# A nanobody against a Sphingomonas 2-oxoglutarate dehydrogenase E1 component

An arginine on a target helix sits where aromatic, acidic and backbone groups of the nanobody converge. The target is the E1 component of Sphingomonas 2-oxoglutarate dehydrogenase, possibly just one domain of it. Every structure and binding outcome here is computed, not measured.

Target: MKLVDYLEAHSLTHEQFAGILGCSQPTVTRFVHGIRRPSRFLMRRIAEATGGVVTPNDFLDESPPPFQDPPRRHRRTAPGMATA

Starting nanobody: QVQLVESGGGSVQAGGSLRLSCAASGSTFSSYFMGWYRQAPGKQRELVAAIPSNGKEIYADFVKGRFTISRDNAKNTVYLQMNSLKPEDTAVYYCKAWLGYDDGDTEPPDYWGQGTQVTVSS

Computed backbone of the complex, before any changes:
Amino acid sequence: MKLVDYLEAHSLTHEQFAGILGCSQPTVTRFVHGIRRPSRFLMRRIAEATGGVVTPNDFLDESPPPFQDPPRRHRRTAPGMATA
Amino acid sequence: QVQLVESGGGSVQAGGSLRLSCAASGSTFSSYFMGWYRQAPGKQRELVAAIPSNGKEIYADFVKGRFTISRDNAKNTVYLQMNSLKPEDTAVYYCKAWLGYDDGDTEPPDYWGQGTQVTVSS
Repeated sequence: MKLVDYLEAHSLTHEQFAGILGCSQPTVTRFVHGIRRPSRFLMRRIAEATGGVVTPNDFLDESPPPFQDPPRRHRRTAPGMATA
Repeated sequence: QVQLVESGGGSVQAGGSLRLSCAASGSTFSSYFMGWYRQAPGKQRELVAAIPSNGKEIYADFVKGRFTISRDNAKNTVYLQMNSLKPEDTAVYYCKAWLGYDDGDTEPPDYWGQGTQVTVSS
């Protein structure tokens, strides 16, 4: 389940969830909006807090891969990191 | 550096009450986020309630006002008052202590108690 959907289904604010994880509210907001993936450390805390309903895979497929033009130098793209 | 010992579990009939206690020893208790998690048979461990170091209680939605978390920093103890217990609340309840973490920090350890069984019969 996507984190945004979990928080809505369970009536949790970003501030409340941040308090559960032990991180700042802006950090949770970045996770919800897909601006940043959780670290391996915070991913573990997310899985624990949600009973495994939100998984690392729920953060990996949130957008299509960036366009790359193979005939020229690779632009810096952020390939998905290995899941925890 | 932190040891957590849960107590107060047991068997009750549906509608009954139990009070769980978690005594902490070791490092500074007042700096820790404290909480209760539970694990029912065949399920993963899930949050029940948290009380961050600032004292603002947070509850899982299934609690629906039935449970109250509190902390007594002078006694290094966190409590979970459980009222109106249901058979669905049957689980092993774990106390957890953890510290805040921001990107780039050294990863702090999390601490777990051994768990206390709560059984609610219909």

Numbering runs sequentially along each chain, without an antibody scheme. Each step modifies the parent, the best design so far, and is compared with it.

## CDR3 and CDR2 along the helices

Step 1 makes L99P and D102Q in CDR3. The binder's Leu99 backbone hydrogen-bonds to target Arg45, while Asp102 has no steady partner. Would you estimate that this strengthens, weakens or preserves binding?

Prediction: it weakens binding. Pro99 keeps the bond and Gln102 remains unengaged, so the contacts offer no explanation. Proline may constrain the loop, but neither replacement is isolated.

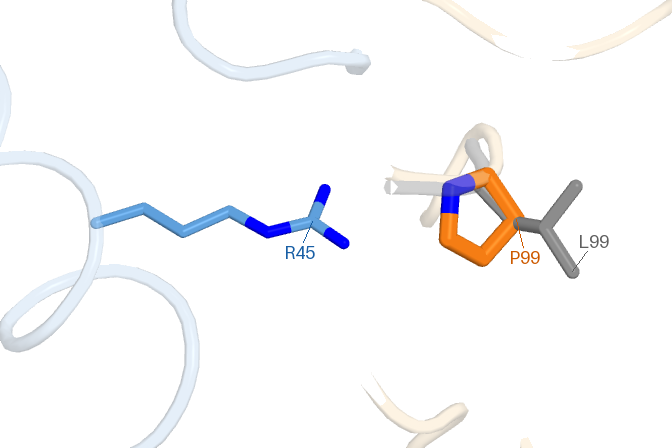
L99P beside target Arg45, with the old side chain gray, the new one orange and the target blue. Throughout, dashed lines are the polar contacts of just the one model drawn; a bond that most other predictions lack is treated as absent in the text.

Step 2 makes W98S and Y101S. Binder Trp98 lies against target Ile20 and Arg45 and hydrogen-bonds to the Ile20 backbone. Binder Tyr101 covers target Phe41 and Leu42 and pairs backbones with Gly22. Gain, loss or no change?

Prediction: a large loss. No reliable binding arrangement emerges, probably because serines cannot fill the space of these aromatic rings.

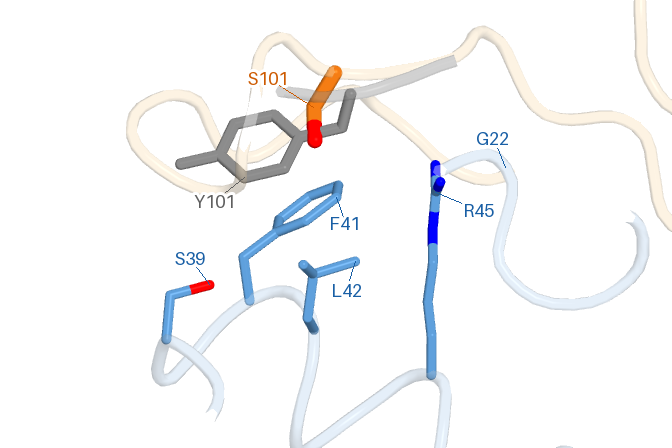
Y101S, overlaid on the parent's pose, near target Gly22, Phe41 and Leu42.

Step 3 combines Y101L with P52D in CDR2, where Pro52 rests on target Gly19. Does this make the binder stickier?

Prediction: no, far less sticky. Again the model cannot place the binder with confidence. Leucine may be a poor substitute for the ring, or aspartate may resist burial.

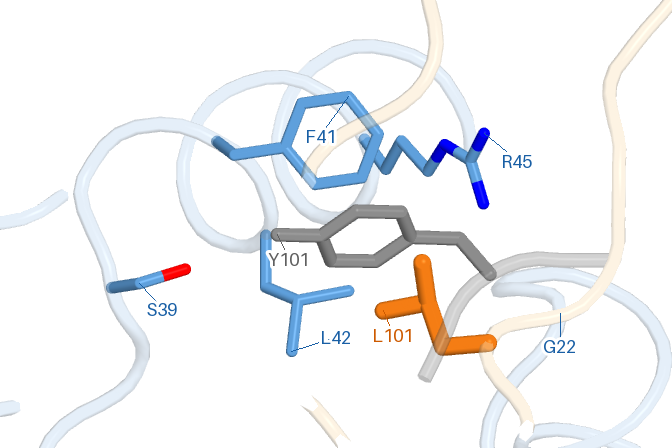
Y101L near target Gly22, Phe41 and Leu42.

Step 4 makes K56M and L99R. In CDR2, Lys56 forms a salt bridge with target Glu15, and Leu99 has its backbone bond to Arg45. By your estimate, is binding strengthened, weakened or preserved?

Prediction: strengthened, and this becomes the parent. Met56 only grazes target Glu15, Gln16 and Gly19, Arg99 keeps the backbone bond, and binder Trp112 now reaches target Glu48. The salt bridge looks dispensable, though neither replacement can take sole credit.

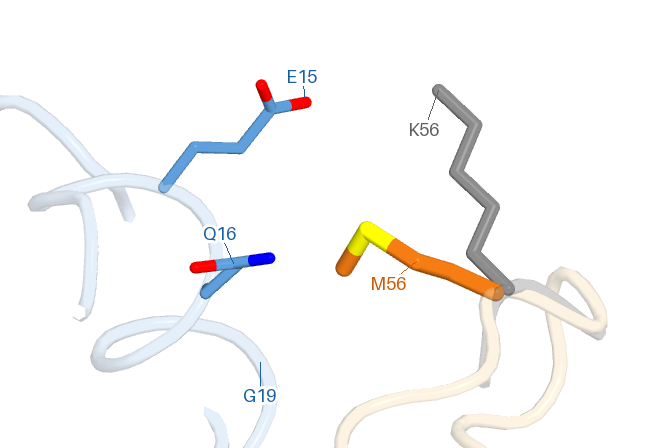
K56M beside target Glu15, Gln16 and Gly19.

## Around Phe41 and Ile20

Step 5 makes E107F in CDR3, where Glu107 leans on target Phe41. Is that a gain, a loss or no change?

Prediction: a large loss. Phe107 still touches Phe41, so the contacts leave this unexplained. Perhaps an acid better suits this arginine-rich stretch of the target.

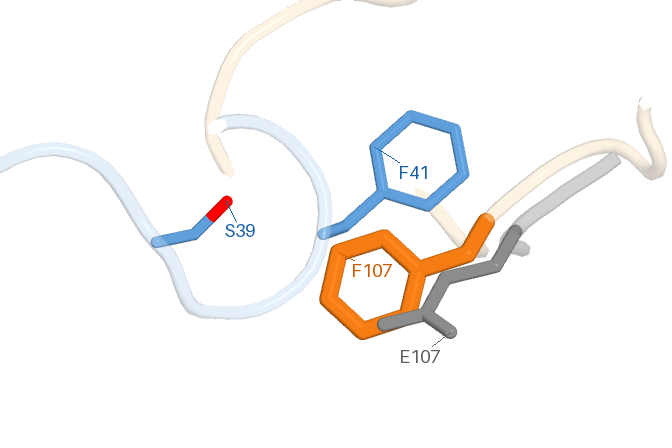
E107F beside target Ser39 and Phe41.

Step 6 makes F33L and P108A. Phe33, in CDR1, covers target Gly19 and Gly22, while Pro108 sits against Phe41. Is the binder stickier?

Prediction: no, much less sticky. Leu33 shifts to target Ile20, and binder Ala108 and Glu107 both lose Phe41. Binder Tyr101 and Asp102 gain backbone bonds to target Leu21 and Gly22, while framework contacts with Gly51 and Glu48 disappear. CDR3 seems to settle differently, through either replacement or both.

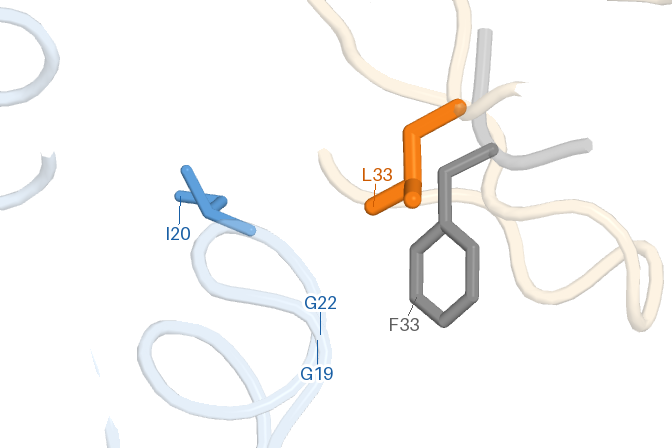
F33L near target Gly19, Ile20 and Gly22.

Step 7 makes I58N and D103V. Ile58, in CDR2, nestles against target Gln16, Gly19 and Ile20, and Asp103 forms a salt bridge with target Arg36. What is your estimate: stronger, weaker or preserved binding?

Prediction: much weaker. Asn58 retains only Ile20, Val103 has no steady partner, and binder Pro52 leaves Gly19. Lost hydrophobic packing and lost charge pairing could both contribute.

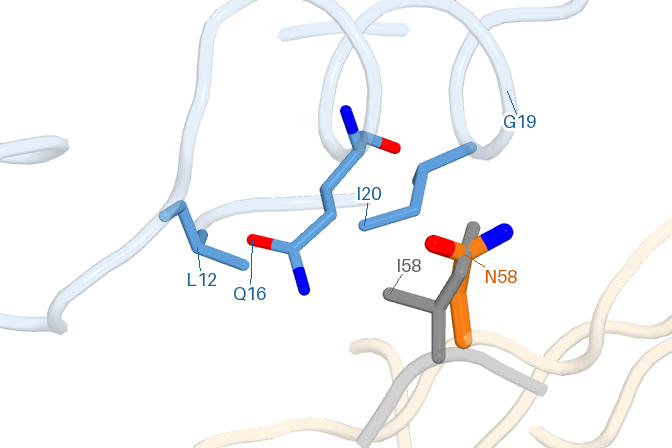
I58N beside target Gln16, Gly19 and Ile20.

## Arg36 and the Gly19 to Gly22 segment

Step 8 makes D103E, lengthening the acid paired with target Arg36. Gain, loss or no change?

Prediction: essentially no change, so the parent stays. Glu103 keeps the salt bridge and also lies against Arg36. A flexible arginine can presumably accommodate either length.

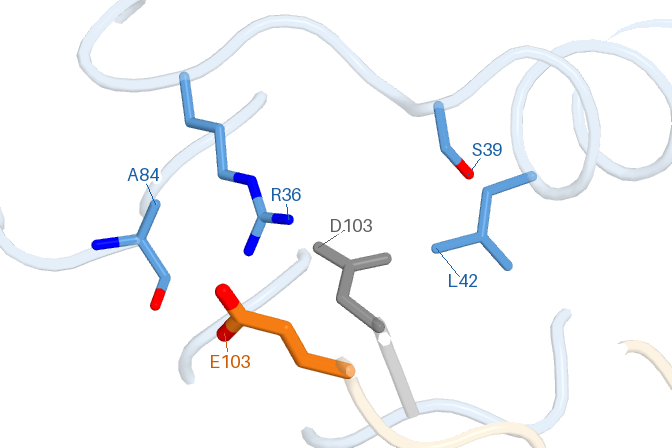
D103E near target Arg36, Ser39 and Leu42.

Step 9 makes W98Y, changing the ring that touches target Ile20 and Arg45 and bonds to the Ile20 backbone. Does the binder get stickier?

Prediction: yes, stickier, and Tyr98 is carried forward. It hydrogen-bonds to the backbones of both Gly19 and Ile20 and adds packing against Leu21 and Gly22. The narrower ring and its hydroxyl probably fit this helix end better, where backbone carbonyls typically lack partners.

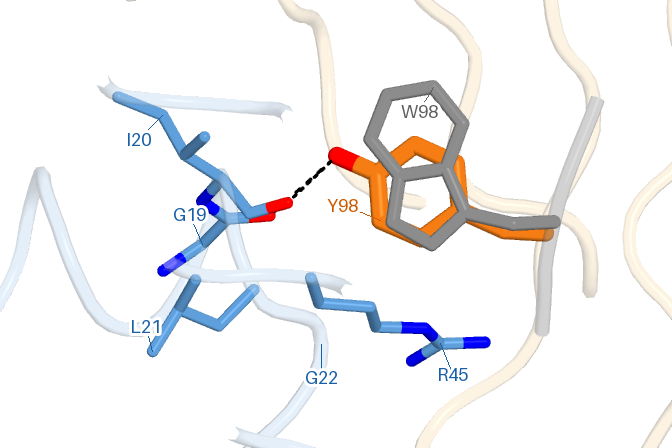
W98Y among target Gly19, Ile20, Leu21, Gly22 and Arg45.

Step 10 makes I58Y, where isoleucine meets target Gln16, Gly19 and Ile20. Do you expect this to strengthen, weaken or preserve binding?

Prediction: it weakens binding greatly. Tyr58 touches the same residues, but binder Met56 loses Glu15, and Tyr98 loses its Gly19 bond and Gly22 packing. The bulkier ring may push its neighbours out of position.

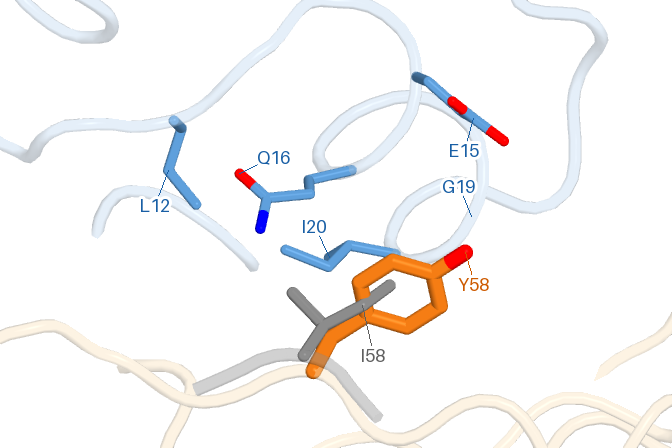
I58Y beside target Gln16, Gly19 and Ile20.

Step 11 repeats D103E in the Tyr98 parent, whose Asp103 both touches target Arg36 and forms a salt bridge with it. Gain, loss or no change here?

Prediction: no appreciable change, and Asp103 stays. Glu103 now merely brushes Arg36, suggesting that this salt bridge contributes little.

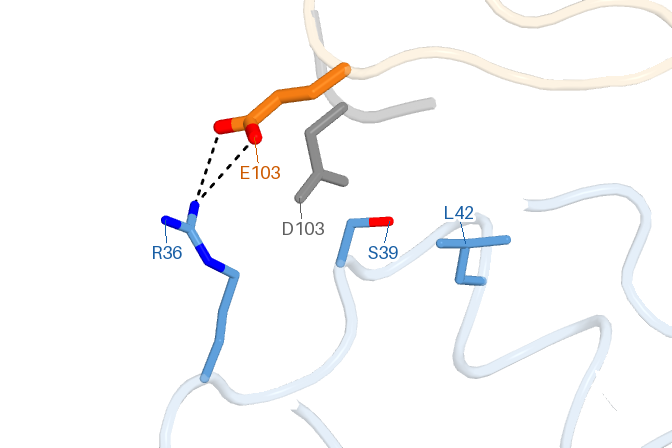
D103E near target Arg36, Ser39 and Leu42.

## The CDR3 loop and its neighbours

Step 12 makes R99Y and P108R. The binder's Arg99 backbone bonds to target Arg45, and Pro108 rests on Phe41. Is the result stickier?

Prediction: no, far less sticky. Tyr99 keeps the bond, but Arg108 hardly reaches Phe41 or Arg45, and binder Asp61 loses its packing on target His10. Removing proline and bringing positive charge near Arg45 may be costly, although R99Y could share the blame.

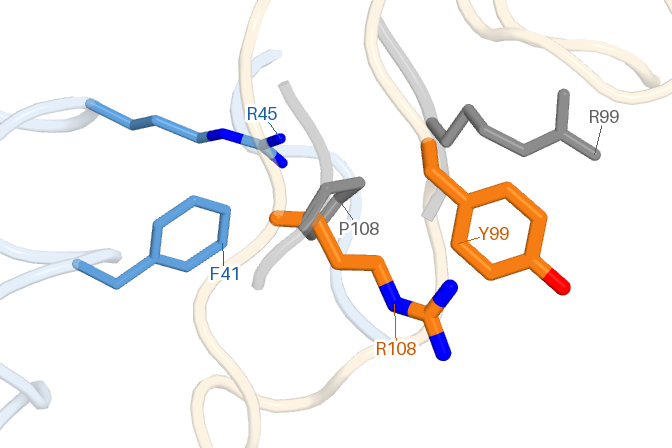
R99Y and P108R near target Phe41 and Arg45.

Step 13 makes G100N, where glycine just skims target Gly22. Would you estimate stronger, weaker or preserved binding?

Prediction: roughly preserved, so the parent stays. Asn100 touches target Cys23 and bonds to its backbone, while binder Asp102 gains hydrogen bonds to target Ser24 and Thr27. These bonds may only repay the cost of displacing water.

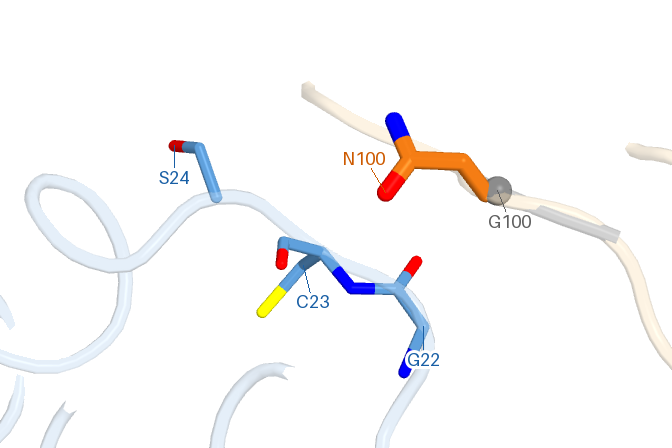
G100N beside target Gly22, Cys23 and Ser24.

Step 14 pairs F33N with G100N. The parent's Phe33 covers target Gly19 and Gly22, and Gly100 skims Gly22. Gain, loss or no change?

Prediction: a gain, and both replacements enter the parent. Asn33 makes only slight contact with Gly22, while Asn100 settles against it. Since G100N alone changes little, F33N appears to matter, alone or in partnership. Removing the ring may leave room for CDR3.

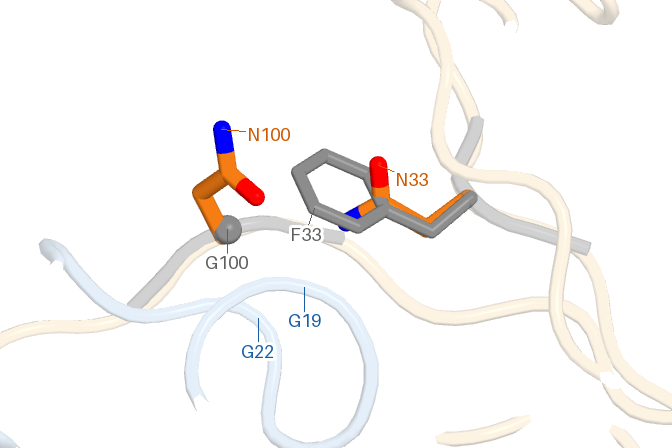
F33N and G100N near target Gly19 and Gly22.

Step 15 makes Y98T. Binder Tyr98 spans target Ile20, Leu21, Gly22 and Arg45, with hydrogen bonds to the Gly19 and Ile20 backbones. Does threonine make the binder stickier?

Prediction: no, less sticky. Thr98 touches only Arg45, and framework Tyr37 and Leu47 lose target Glu48 and Ala49, respectively. Threonine has a hydroxyl but apparently lacks the reach to use it.

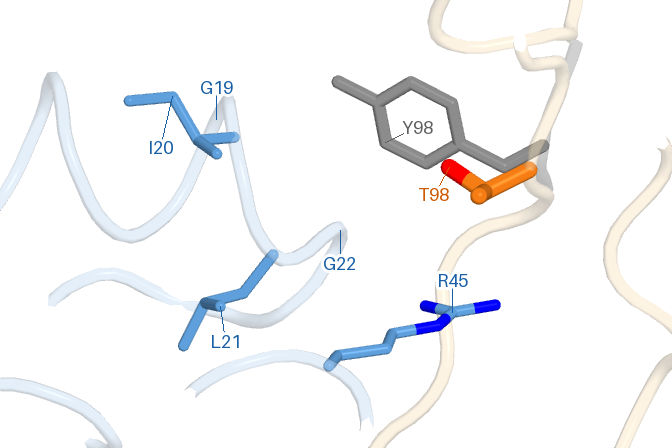
Y98T among target Gly19, Ile20, Leu21, Gly22 and Arg45.

Step 16 makes K96D and D102Y. Binder Lys96 forms a salt bridge with target Glu48, despite lying near Arg45. Asp102 now touches target Cys23 and hydrogen-bonds to Thr27. Is binding, by your estimate, strengthened, weakened or preserved?

Prediction: greatly weakened, with no dependable placement of the binder. Asp96 might repel Glu48, and Tyr102 might crowd Thr27, but their effects cannot be separated.

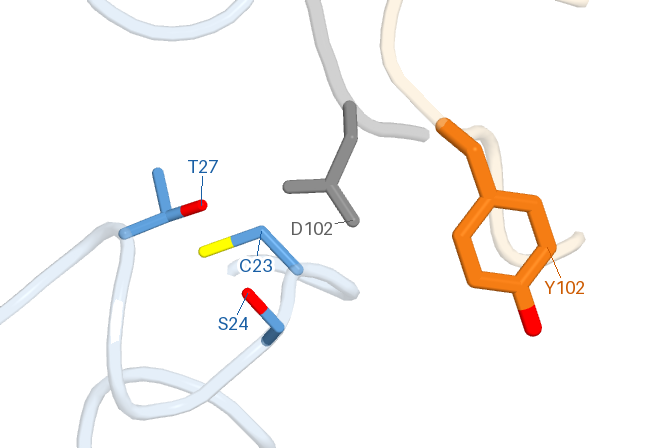
D102Y, overlaid on the parent's pose, near target Cys23, Ser24 and Thr27.

## The whole interface

The best design comes from step 14 and carries F33N, K56M, W98Y, L99R and G100N. It is predicted to bind far better than the starting nanobody, with a confidently modelled interface.

Final nanobody: QVQLVESGGGSVQAGGSLRLSCAASGSTFSSYNMGWYRQAPGKQRELVAAIPSNGMEIYADFVKGRFTISRDNAKNTVYLQMNSLKPEDTAVYYCKAYRNYDDGDTEPPDYWGQGTQVTVSS

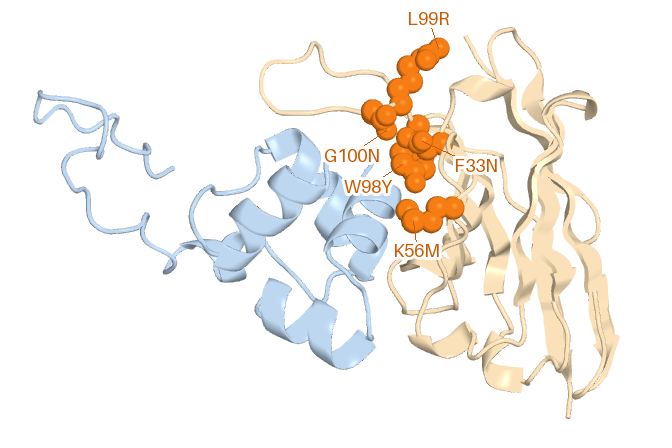
The final complex, with the target pale blue, the binder pale orange and side chains that differ from the start as orange spheres.

What does this target want? At its Gly19 to Gly22 segment, the predictions favor tyrosine at binder position 98, supplying both packing and hydrogen bonds, with a compact, hydrophobic isoleucine at 58. Around target Phe41, they favor keeping Glu107 and, on evidence from paired replacements, Tyr101 and Pro108.

Also favored, as pairs, are Asn33 with Asn100 and Met56 with Arg99. Position 103 accepts either acid. Binder Lys96 and Asp110 complement target Glu48 and Arg44/Arg45, respectively, though neither is tested alone.

The predictions argue against a short side chain at 98, tyrosine at 58 and phenylalanine at 107. Less directly, they discourage reversing the charge at 96 or placing arginine at 108.